The target is the PpiC domain of the Saccharomyces cerevisiae prolyl isomerase ESS1: PVRVRCLHILIKHKDSRRPASHRSENITISKQDATDELKTLITRLDDDSKTNSFEALAKERSDCSSYKRGGDLGWFGRGEMQPSFEDAAFQLKVGEVSDIVESGSGVHVIKRVG

The starting antibody Fv (chains H: and L:, each numbered sequentially; target residues carry no prefix): VH: EVQLVQSGAEVKKPGSSVKVSCKASGGDVYGYSISWVRQAPGQGLEWMGVIYIVFDDTNYAQKFQGRVTITADESTSTAYMELSSLRSEDTAVYYCARRDPGFSASDYWGQGTLVTVSS VL: NFMLTQPHSVSESPGKTVTISCTRSSGKNLKSYVQWYQQRPGSAPTTVIYENDKRSSGVPDRFSGSIDSSSNSASLTISGLKTEDEADYYCQSYDRDLNVRVFGGGTKLTVL

The two are predicted to dock like this:
Amino acid sequence: PVRVRCLHILIKHKDSRRPASHRSENITISKQDATDELKTLITRLDDDSKTNSFEALAKERSDCSSYKRGGDLGWFGRGEMQPSFEDAAFQLKVGEVSDIVESGSGVHVIKRVG
Amino acid sequence: EVQLVQSGAEVKKPGSSVKVSCKASGGDVYGYSISWVRQAPGQGLEWMGVIYIVFDDTNYAQKFQGRVTITADESTSTAYMELSSLRSEDTAVYYCARRDPGFSASDYWGQGTLVTVSS
Amino acid sequence: NFMLTQPHSVSESPGKTVTISCTRSSGKNLKSYVQWYQQRPGSAPTTVIYENDKRSSGVPDRFSGSIDSSSNSASLTISGLKTEDEADYYCQSYDRDLNVRVFGGGTKLTVL
């Protein structure tokens, strides 16, 4: 596709380029801890309830400012996002959720919605 | 319609720093980035770096690594570019540029900010 | 980083067609990341082509972009030249390894 629309959940860690967010001025957890926490969040998606929707989990836990919109990043094309994020996002079918994706920002999970 | 308004022209001495602002008016469009591009008198366009607003993350051209810092304040929709250790060859017009992704993709450029470095 | 080479200047008469080339010096092929910019004197640049061949809003269909993988180059073609097309034109592409963008040196188009 030329453009995709995605939601994501970001968990930052101590080695993130900017280890701070609306949740904390100083994020100190390790990358492994962030990855493990994200894996736990992903298992909650299997519990088909409104409190465990992708959007709800993003609002609950994401370190990205998109948390306010359920993780919604809107539409984007190639060359407009971090390379690892772009590659993962463009491989998804609509409705698919990615494996965990690493970037300088932290660890992500991505859901394509358009 | 998104508009980008940059801060006014500056005259700086060698060795000092300059910080140029770029304020966006318009919608709150997630997933966009702000790039900084400069143009010395009579010369071509030179890409300096980018900030990915939502990710709070940056990349810089190798030439400017260590001298440029690009930041943003989402609450005021303003991006900033700071260039330190100024030299006469840094005299240029500095532009910010935003690409709004989506089906009706549109590009927006600020009006440019002349920075003059002279003793 | 790689370099993008453009002719320094091109000229052509009104009504004719001009093609401005943009060649990557070495390495990986150009892909879906080429943009073309128009800059008139005293003005900020404007984007005319994005993603190799997509026209920006308001750009006439006589402007077109293309990629030629065999020569590792991109082209901006302007047909039906008008005097208002006289400007500097820059290509830009993306270096994914370094996650940076690179401009070509620019081409001055003279119409007459």

All structures and outcomes here are computed predictions, not laboratory measurements.

Trial 1. What follows from leucine in place of H:Tyr30 and arginine in place of H:Pro101?

Prediction: This design is expected to be a stronger binder and becomes the incumbent, the base for further mutations. H:Leu30 loses tyrosine's contacts with Arg69 and Leu73, and H:Arg101 sits near the like-charged Arg69. New contacts from H:Tyr32 to Glu80 and Met81 may outweigh these costs.

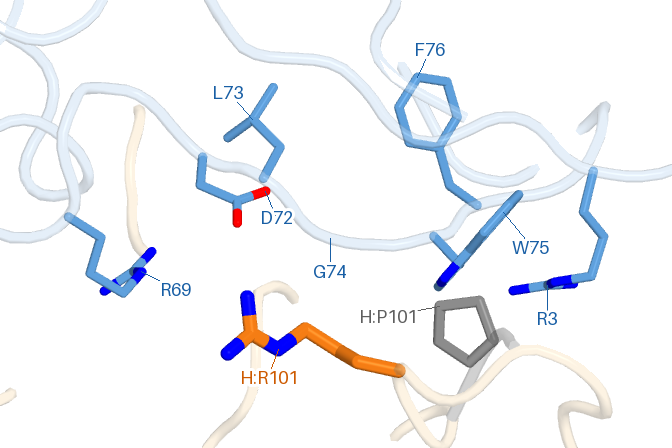
Arginine (orange) in place of H:Pro101 (gray), with target residues including Arg3, Arg69 and Trp75 in blue. Only one of the repeated predictions is pictured each time, with dashes for its possible hydrogen bonds; the discussion ignores those that don't recur across predictions.

Trial 2. What about isoleucine in place of both H:Tyr32 and H:Val54, with alanine in place of H:Thr58?

Prediction: A stronger binder is expected, and all three mutations carry forward. H:Ile32 trades a hydrogen bond to Glu80 for contact with Phe76, H:Ile54 reaches Leu73, and H:Ala58 only grazes the target. Added nonpolar contact may help, as may new framework hydrogen bonds to Arg18.

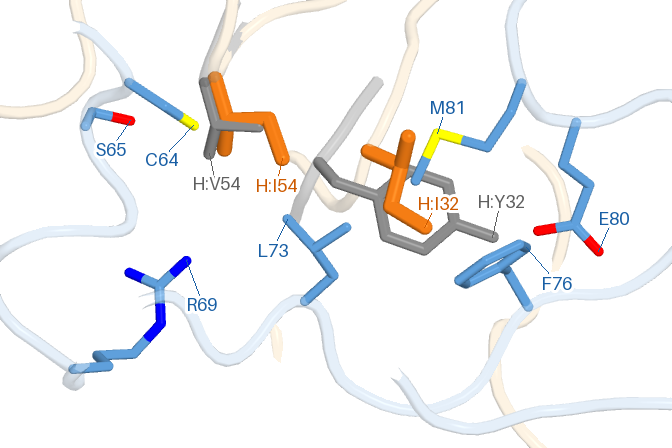
Isoleucine in place of H:Tyr32 and H:Val54, with Cys64, Leu73, Phe76 and Met81.

Trial 3. How do valine in place of H:Ile54, glycine in place of H:Ser104 and aspartate in place of L:Asn99 fare?

Prediction: The result is expected to be a far stronger binder and becomes the incumbent. L:Asp99 adds a salt bridge to Arg17. The smaller H:Val54 leaves Leu73, which H:Phe55 now touches, while H:Gly104 makes no lasting contact. No single mutation can be credited.

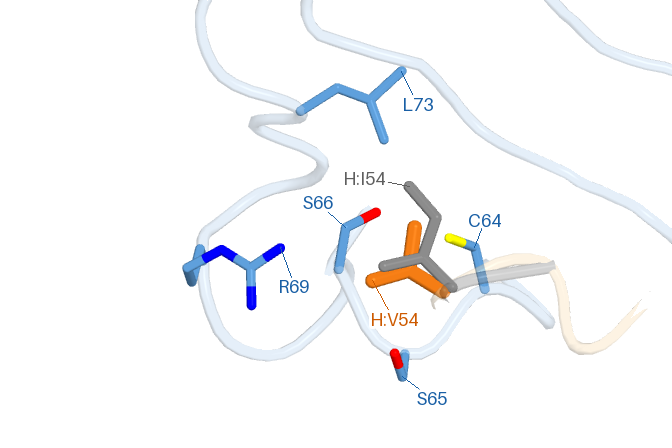
Valine in place of H:Ile54, with Cys64, Ser65 and Leu73.

Trial 4. What comes of asparagine in place of H:Leu30, aspartate in place of H:Gly31 and arginine in place of L:Tyr94?

Prediction: A comparable binder is expected, so the incumbent stays. H:Asn30 hydrogen-bonds to the Trp75 backbone and L:Arg94 pairs with Glu86, but H:Ile32 loses Phe76, perhaps offsetting those gains.

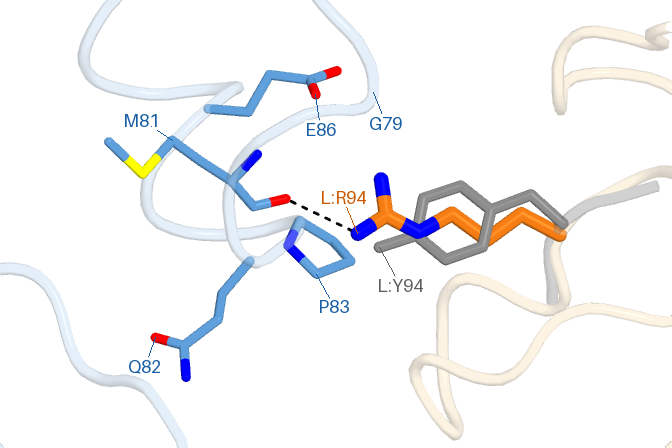
Arginine in place of L:Tyr94, with Met81, Pro83 and Glu86.

Trial 5. What about leucine in place of H:Ser33, valine in place of H:Ile53 and arginine in place of L:Leu30?

Prediction: This variant is expected to be a weaker binder. H:Leu33 rests against Glu80 but lacks the hydroxyl that bonds to its backbone. Neither other position holds a target contact, leaving the cause unclear.

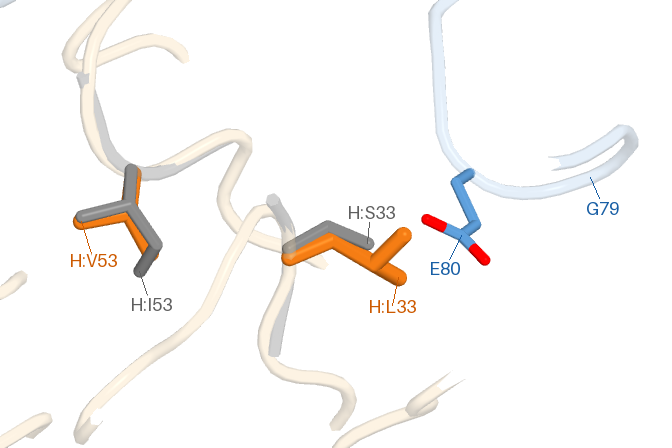
Leucine in place of H:Ser33 and valine in place of H:Ile53, with Gly79 and Glu80.

Trial 6. How do threonine in place of H:Gly102, valine in place of L:Asp99 and tyrosine in place of L:Arg101 fare?

Prediction: Expected binding is about unchanged. H:Thr102 adds contact with Trp75 and Phe76, possibly balancing the light chain's lost bonds to Arg17 and Gly79.

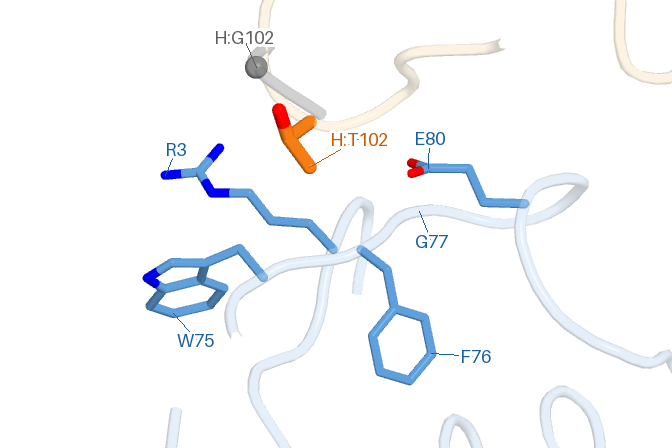
Threonine in place of H:Gly102, with Arg3, Trp75 and Phe76.

Trial 7. What if leucine in place of H:Ser33 comes with aspartate in place of L:Asn52?

Prediction: The design is expected to roughly match the incumbent. H:Leu33 again loses the Glu80 hydrogen bond, though H:Arg99 now forms a salt bridge there; L:Asp52 has no steady partner. This leucine therefore seems tolerable in some settings.

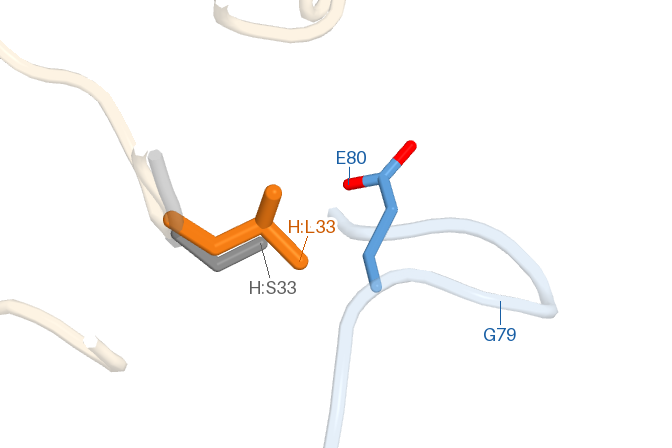
Leucine in place of H:Ser33, with Gly79 and Glu80.

Trial 8. What follows from methionine in place of H:Ile32, asparagine in place of H:Asp57 and lysine in place of L:Arg96?

Prediction: A far weaker binder is expected. Neutral H:Asn57 loses the Arg17 salt bridge and Gln82 hydrogen bond, and L:Lys96 keeps Asp87 but releases Glu86 and Pro83. These losses plausibly outweigh H:Met32 reaching Leu73.

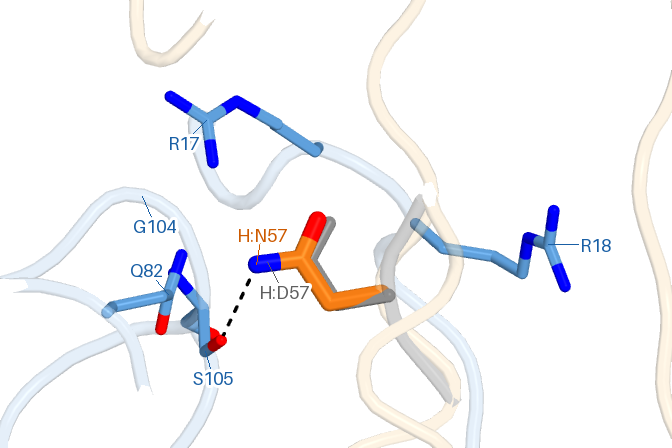
Asparagine in place of H:Asp57, with Arg17, Gln82 and Ser105.

Trial 9. What about aspartate in place of H:Ile32, arginine in place of H:Asp100 and histidine in place of H:Arg101?

Prediction: This is expected to be a weaker binder. H:Asp32 loses Phe76 and brings negative charge beside Glu80, while H:His101 lacks arginine's hydrogen bonds to the Leu73 and Trp75 backbone. Either could be responsible; H:Arg100 merely brushes Glu80.

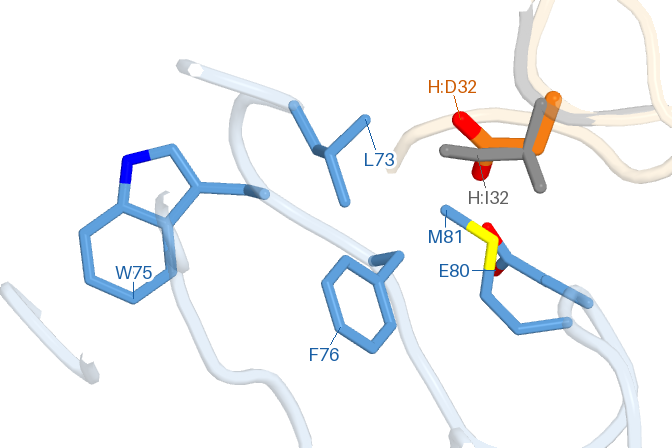
Aspartate in place of H:Ile32, with Phe76, Glu80 and Met81.

Trial 10. How do serine in place of H:Gly104, isoleucine in place of L:Leu30 and leucine in place of L:Tyr33 fare?

Prediction: A similar binder is expected. The first two positions make no lasting contact. L:Leu33 gives up tyrosine's contacts with Arg78 and Glu86, which appear dispensable or are offset by new heavy-chain bonds to Gly79 and Glu80.

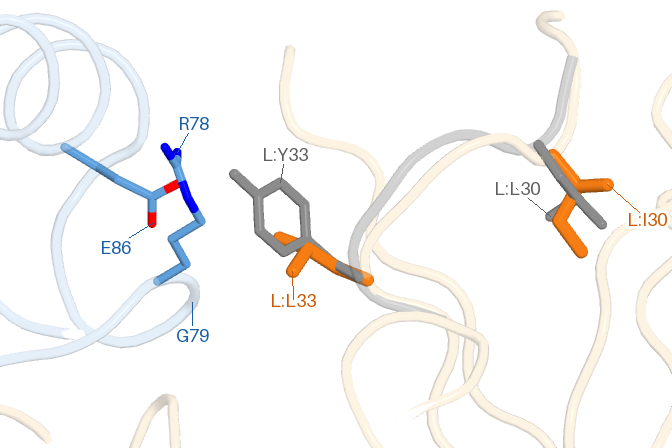
Leucine in place of L:Tyr33 and isoleucine in place of L:Leu30, with Arg78, Gly79 and Glu86.

Trial 11. What comes of phenylalanine in place of H:Ile32, arginine in place of L:Leu30 and tryptophan in place of L:Arg101?

Prediction: The combination is expected to be a weaker binder. H:Phe32 adds Leu73 and Trp75, but H:Phe55 loses Leu73, and L:Trp101 drops the hydrogen bond to Gly79. Their separate effects are unresolved.

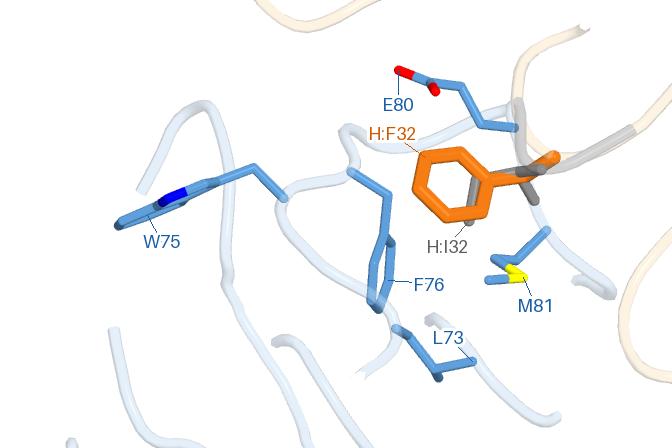
Phenylalanine in place of H:Ile32, with Leu73, Trp75 and Phe76.

Trial 12. What if phenylalanine in place of H:Ile32 accompanies threonine in place of H:Ala105 and glutamine in place of L:Tyr94?

Prediction: Expected binding stays level. H:Phe32 again takes Leu73 from H:Phe55, L:Gln94 loosens contact with Pro83, and H:Thr105 has no steady partner. The phenylalanine alone thus seems insufficient to explain trial 11.

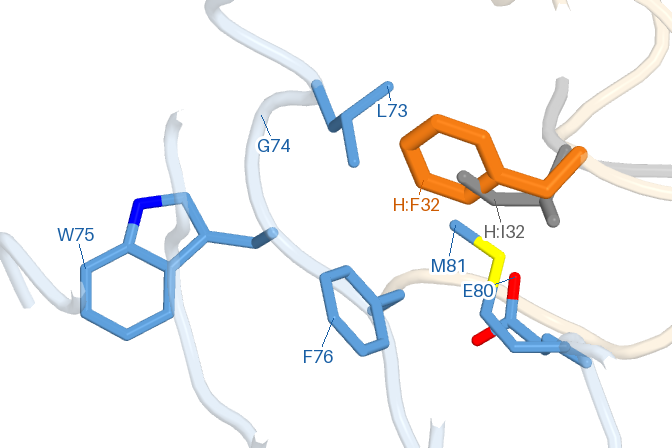
Phenylalanine in place of H:Ile32, with Leu73, Phe76 and Met81.

Trial 13. What about tryptophan in place of H:Arg99 and isoleucine in place of L:Arg96?

Prediction: A weaker binder is expected. H:Trp99 scarcely reaches Glu80, and L:Ile96 keeps Pro83 but cannot form salt bridges with Glu86 and Asp87. This acidic surface probably prefers positive partners.

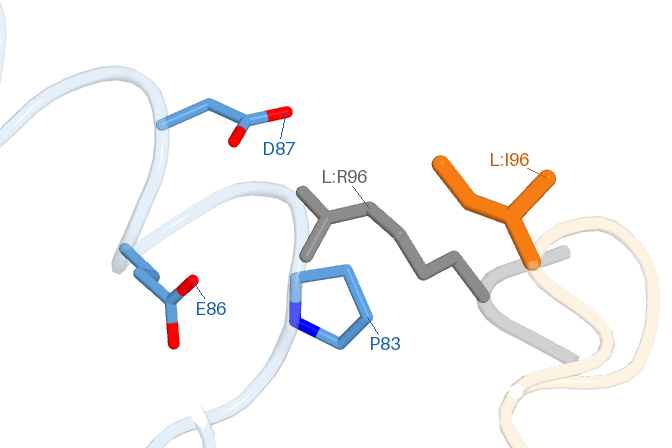
Isoleucine in place of L:Arg96, with Pro83, Glu86 and Asp87.

Trial 14. How do histidine in place of H:Phe55 and tyrosine in place of H:Asp57 fare?

Prediction: This design is expected to be a far weaker binder. Phenylalanine nestles among His8, Cys64, Leu73, Met81, Phe85 and His108; of these, the more polar histidine keeps only Phe85. H:Tyr57 loses the Arg17 salt bridge and hydrogen bonds to Gln82 and Ser105. Both mutations plausibly contribute.

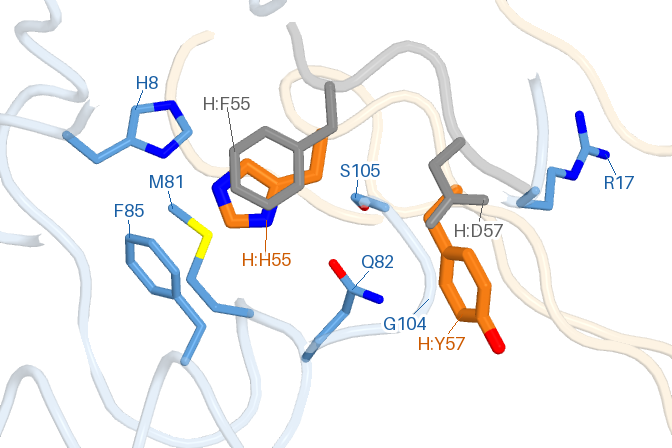
Histidine in place of H:Phe55 and tyrosine in place of H:Asp57, with Arg17, Gln82 and Phe85.

Trial 15. What follows from glutamine in place of both H:Asp56 and H:Ala58, with tryptophan in place of H:Gly102?

Prediction: The expectation is a weaker binder. H:Gln56 reduces the Arg18 salt bridge to hydrogen bonding, and framework bonds to Arg18 disappear. H:Trp102 leans on Arg3 but loses the backbone bond there. The looser hold on Arg18 may matter.

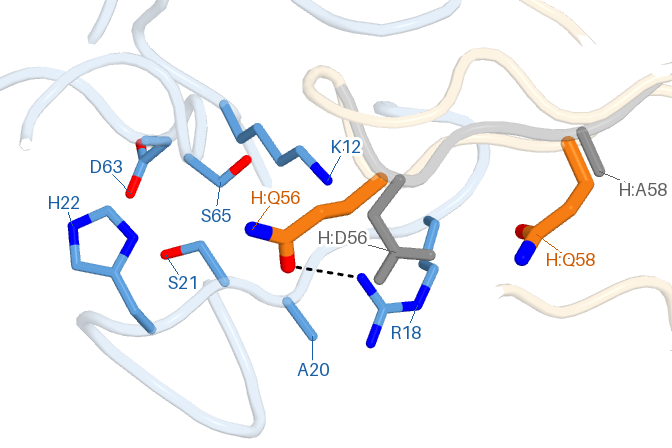
Glutamine in place of H:Asp56 and H:Ala58, with Lys12 and Arg18.

Trial 16. What about glycine in place of H:Arg99, leucine in place of H:Arg101 and tryptophan in place of L:Arg101?

Prediction: A far weaker binder is expected. The arginines' contacts with Glu80 and the backbone of Leu73, Trp75 and Gly79 fade, and L:Arg96 loses Glu86. Removing so many hydrogen-bond donors probably unsettles the pose.

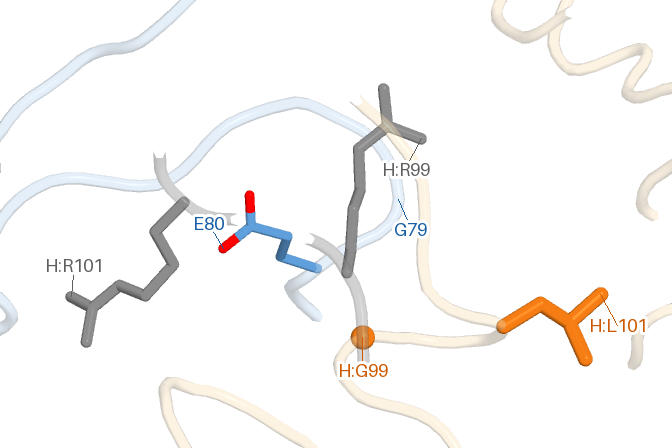
Leucine in place of H:Arg101 and glycine in place of H:Arg99, with Gly79 and Glu80, the old binder overlaid on the new pose.

Trial 17. How do phenylalanine in place of H:Val29, lysine in place of H:Arg99 and leucine in place of H:Arg101 fare?

Prediction: This is expected to be a weaker binder. H:Phe29 makes no lasting contact, and H:Lys99 only skims Glu80. H:Leu101 settles against Gly77, Gly79 and Glu80, apparently a poor exchange for arginine's bonds to Leu73 and Trp75.

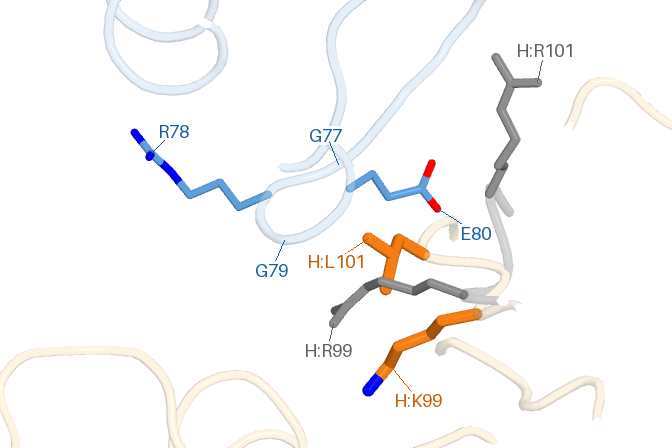
Leucine in place of H:Arg101 and lysine in place of H:Arg99, with Gly77 through Glu80, the old binder overlaid on the new pose.

Trial 18. What comes of isoleucine in place of H:Val54 and glutamine in place of L:Tyr94?

Prediction: A weaker binder is expected, with some doubt. H:Ile54 gains Leu73 while H:Phe55 loses Leu73 and Met81, and L:Gln94 eases off Pro83. Since trial 12 tolerates that glutamine, isoleucine may crowd H:Phe55, a cost the other mutations could mask in trial 2.

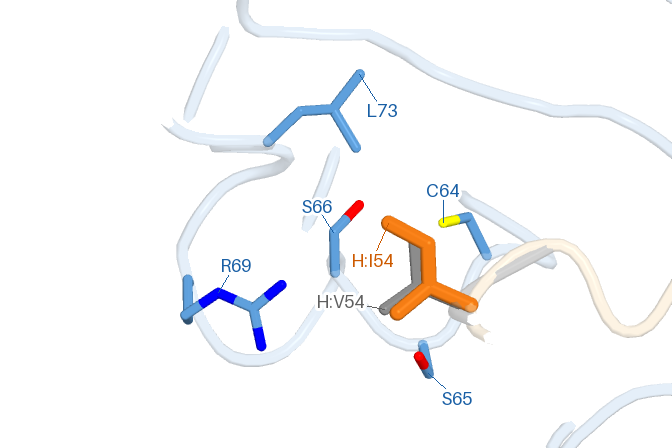
Isoleucine in place of H:Val54, with Cys64, Ser65 and Leu73.

The best design is the incumbent from trial 3, expected to be a far stronger binder than the start: VH: EVQLVQSGAEVKKPGSSVKVSCKASGGDVLGISISWVRQAPGQGLEWMGVIYIVFDDANYAQKFQGRVTITADESTSTAYMELSSLRSEDTAVYYCARRDRGFGASDYWGQGTLVTVSS VL: NFMLTQPHSVSESPGKTVTISCTRSSGKNLKSYVQWYQQRPGSAPTTVIYENDKRSSGVPDRFSGSIDSSSNSASLTISGLKTEDEADYYCQSYDRDLDVRVFGGGTKLTVL

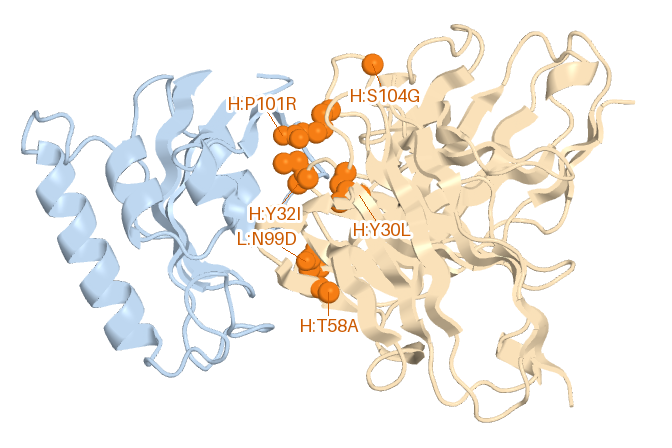
The final complex, with the target pale blue, the binder pale orange and side chains that differ from the start as orange spheres.

The predictions favor a nonpolar aromatic ring at H:Phe55 among Leu73, Met81 and Phe85, a compact neighbor at H:Val54, and a hydrophobic side chain at H:Ile32 against Phe76 and Met81. Around this core they favor acids at H:Asp56 and H:Asp57 facing Arg18 and Arg17, and arginines at H:Arg99, H:Arg101 and L:Arg96 for Glu80, exposed backbone, and Glu86 and Asp87. L:Tyr33, L:Tyr94 and L:Asp99 appear more forgiving. Because mutations come in groups, these assignments are inferences, but the predictions disfavor making the core polar, neutralizing the two heavy-chain acids, or trading those arginines for hydrophobic side chains.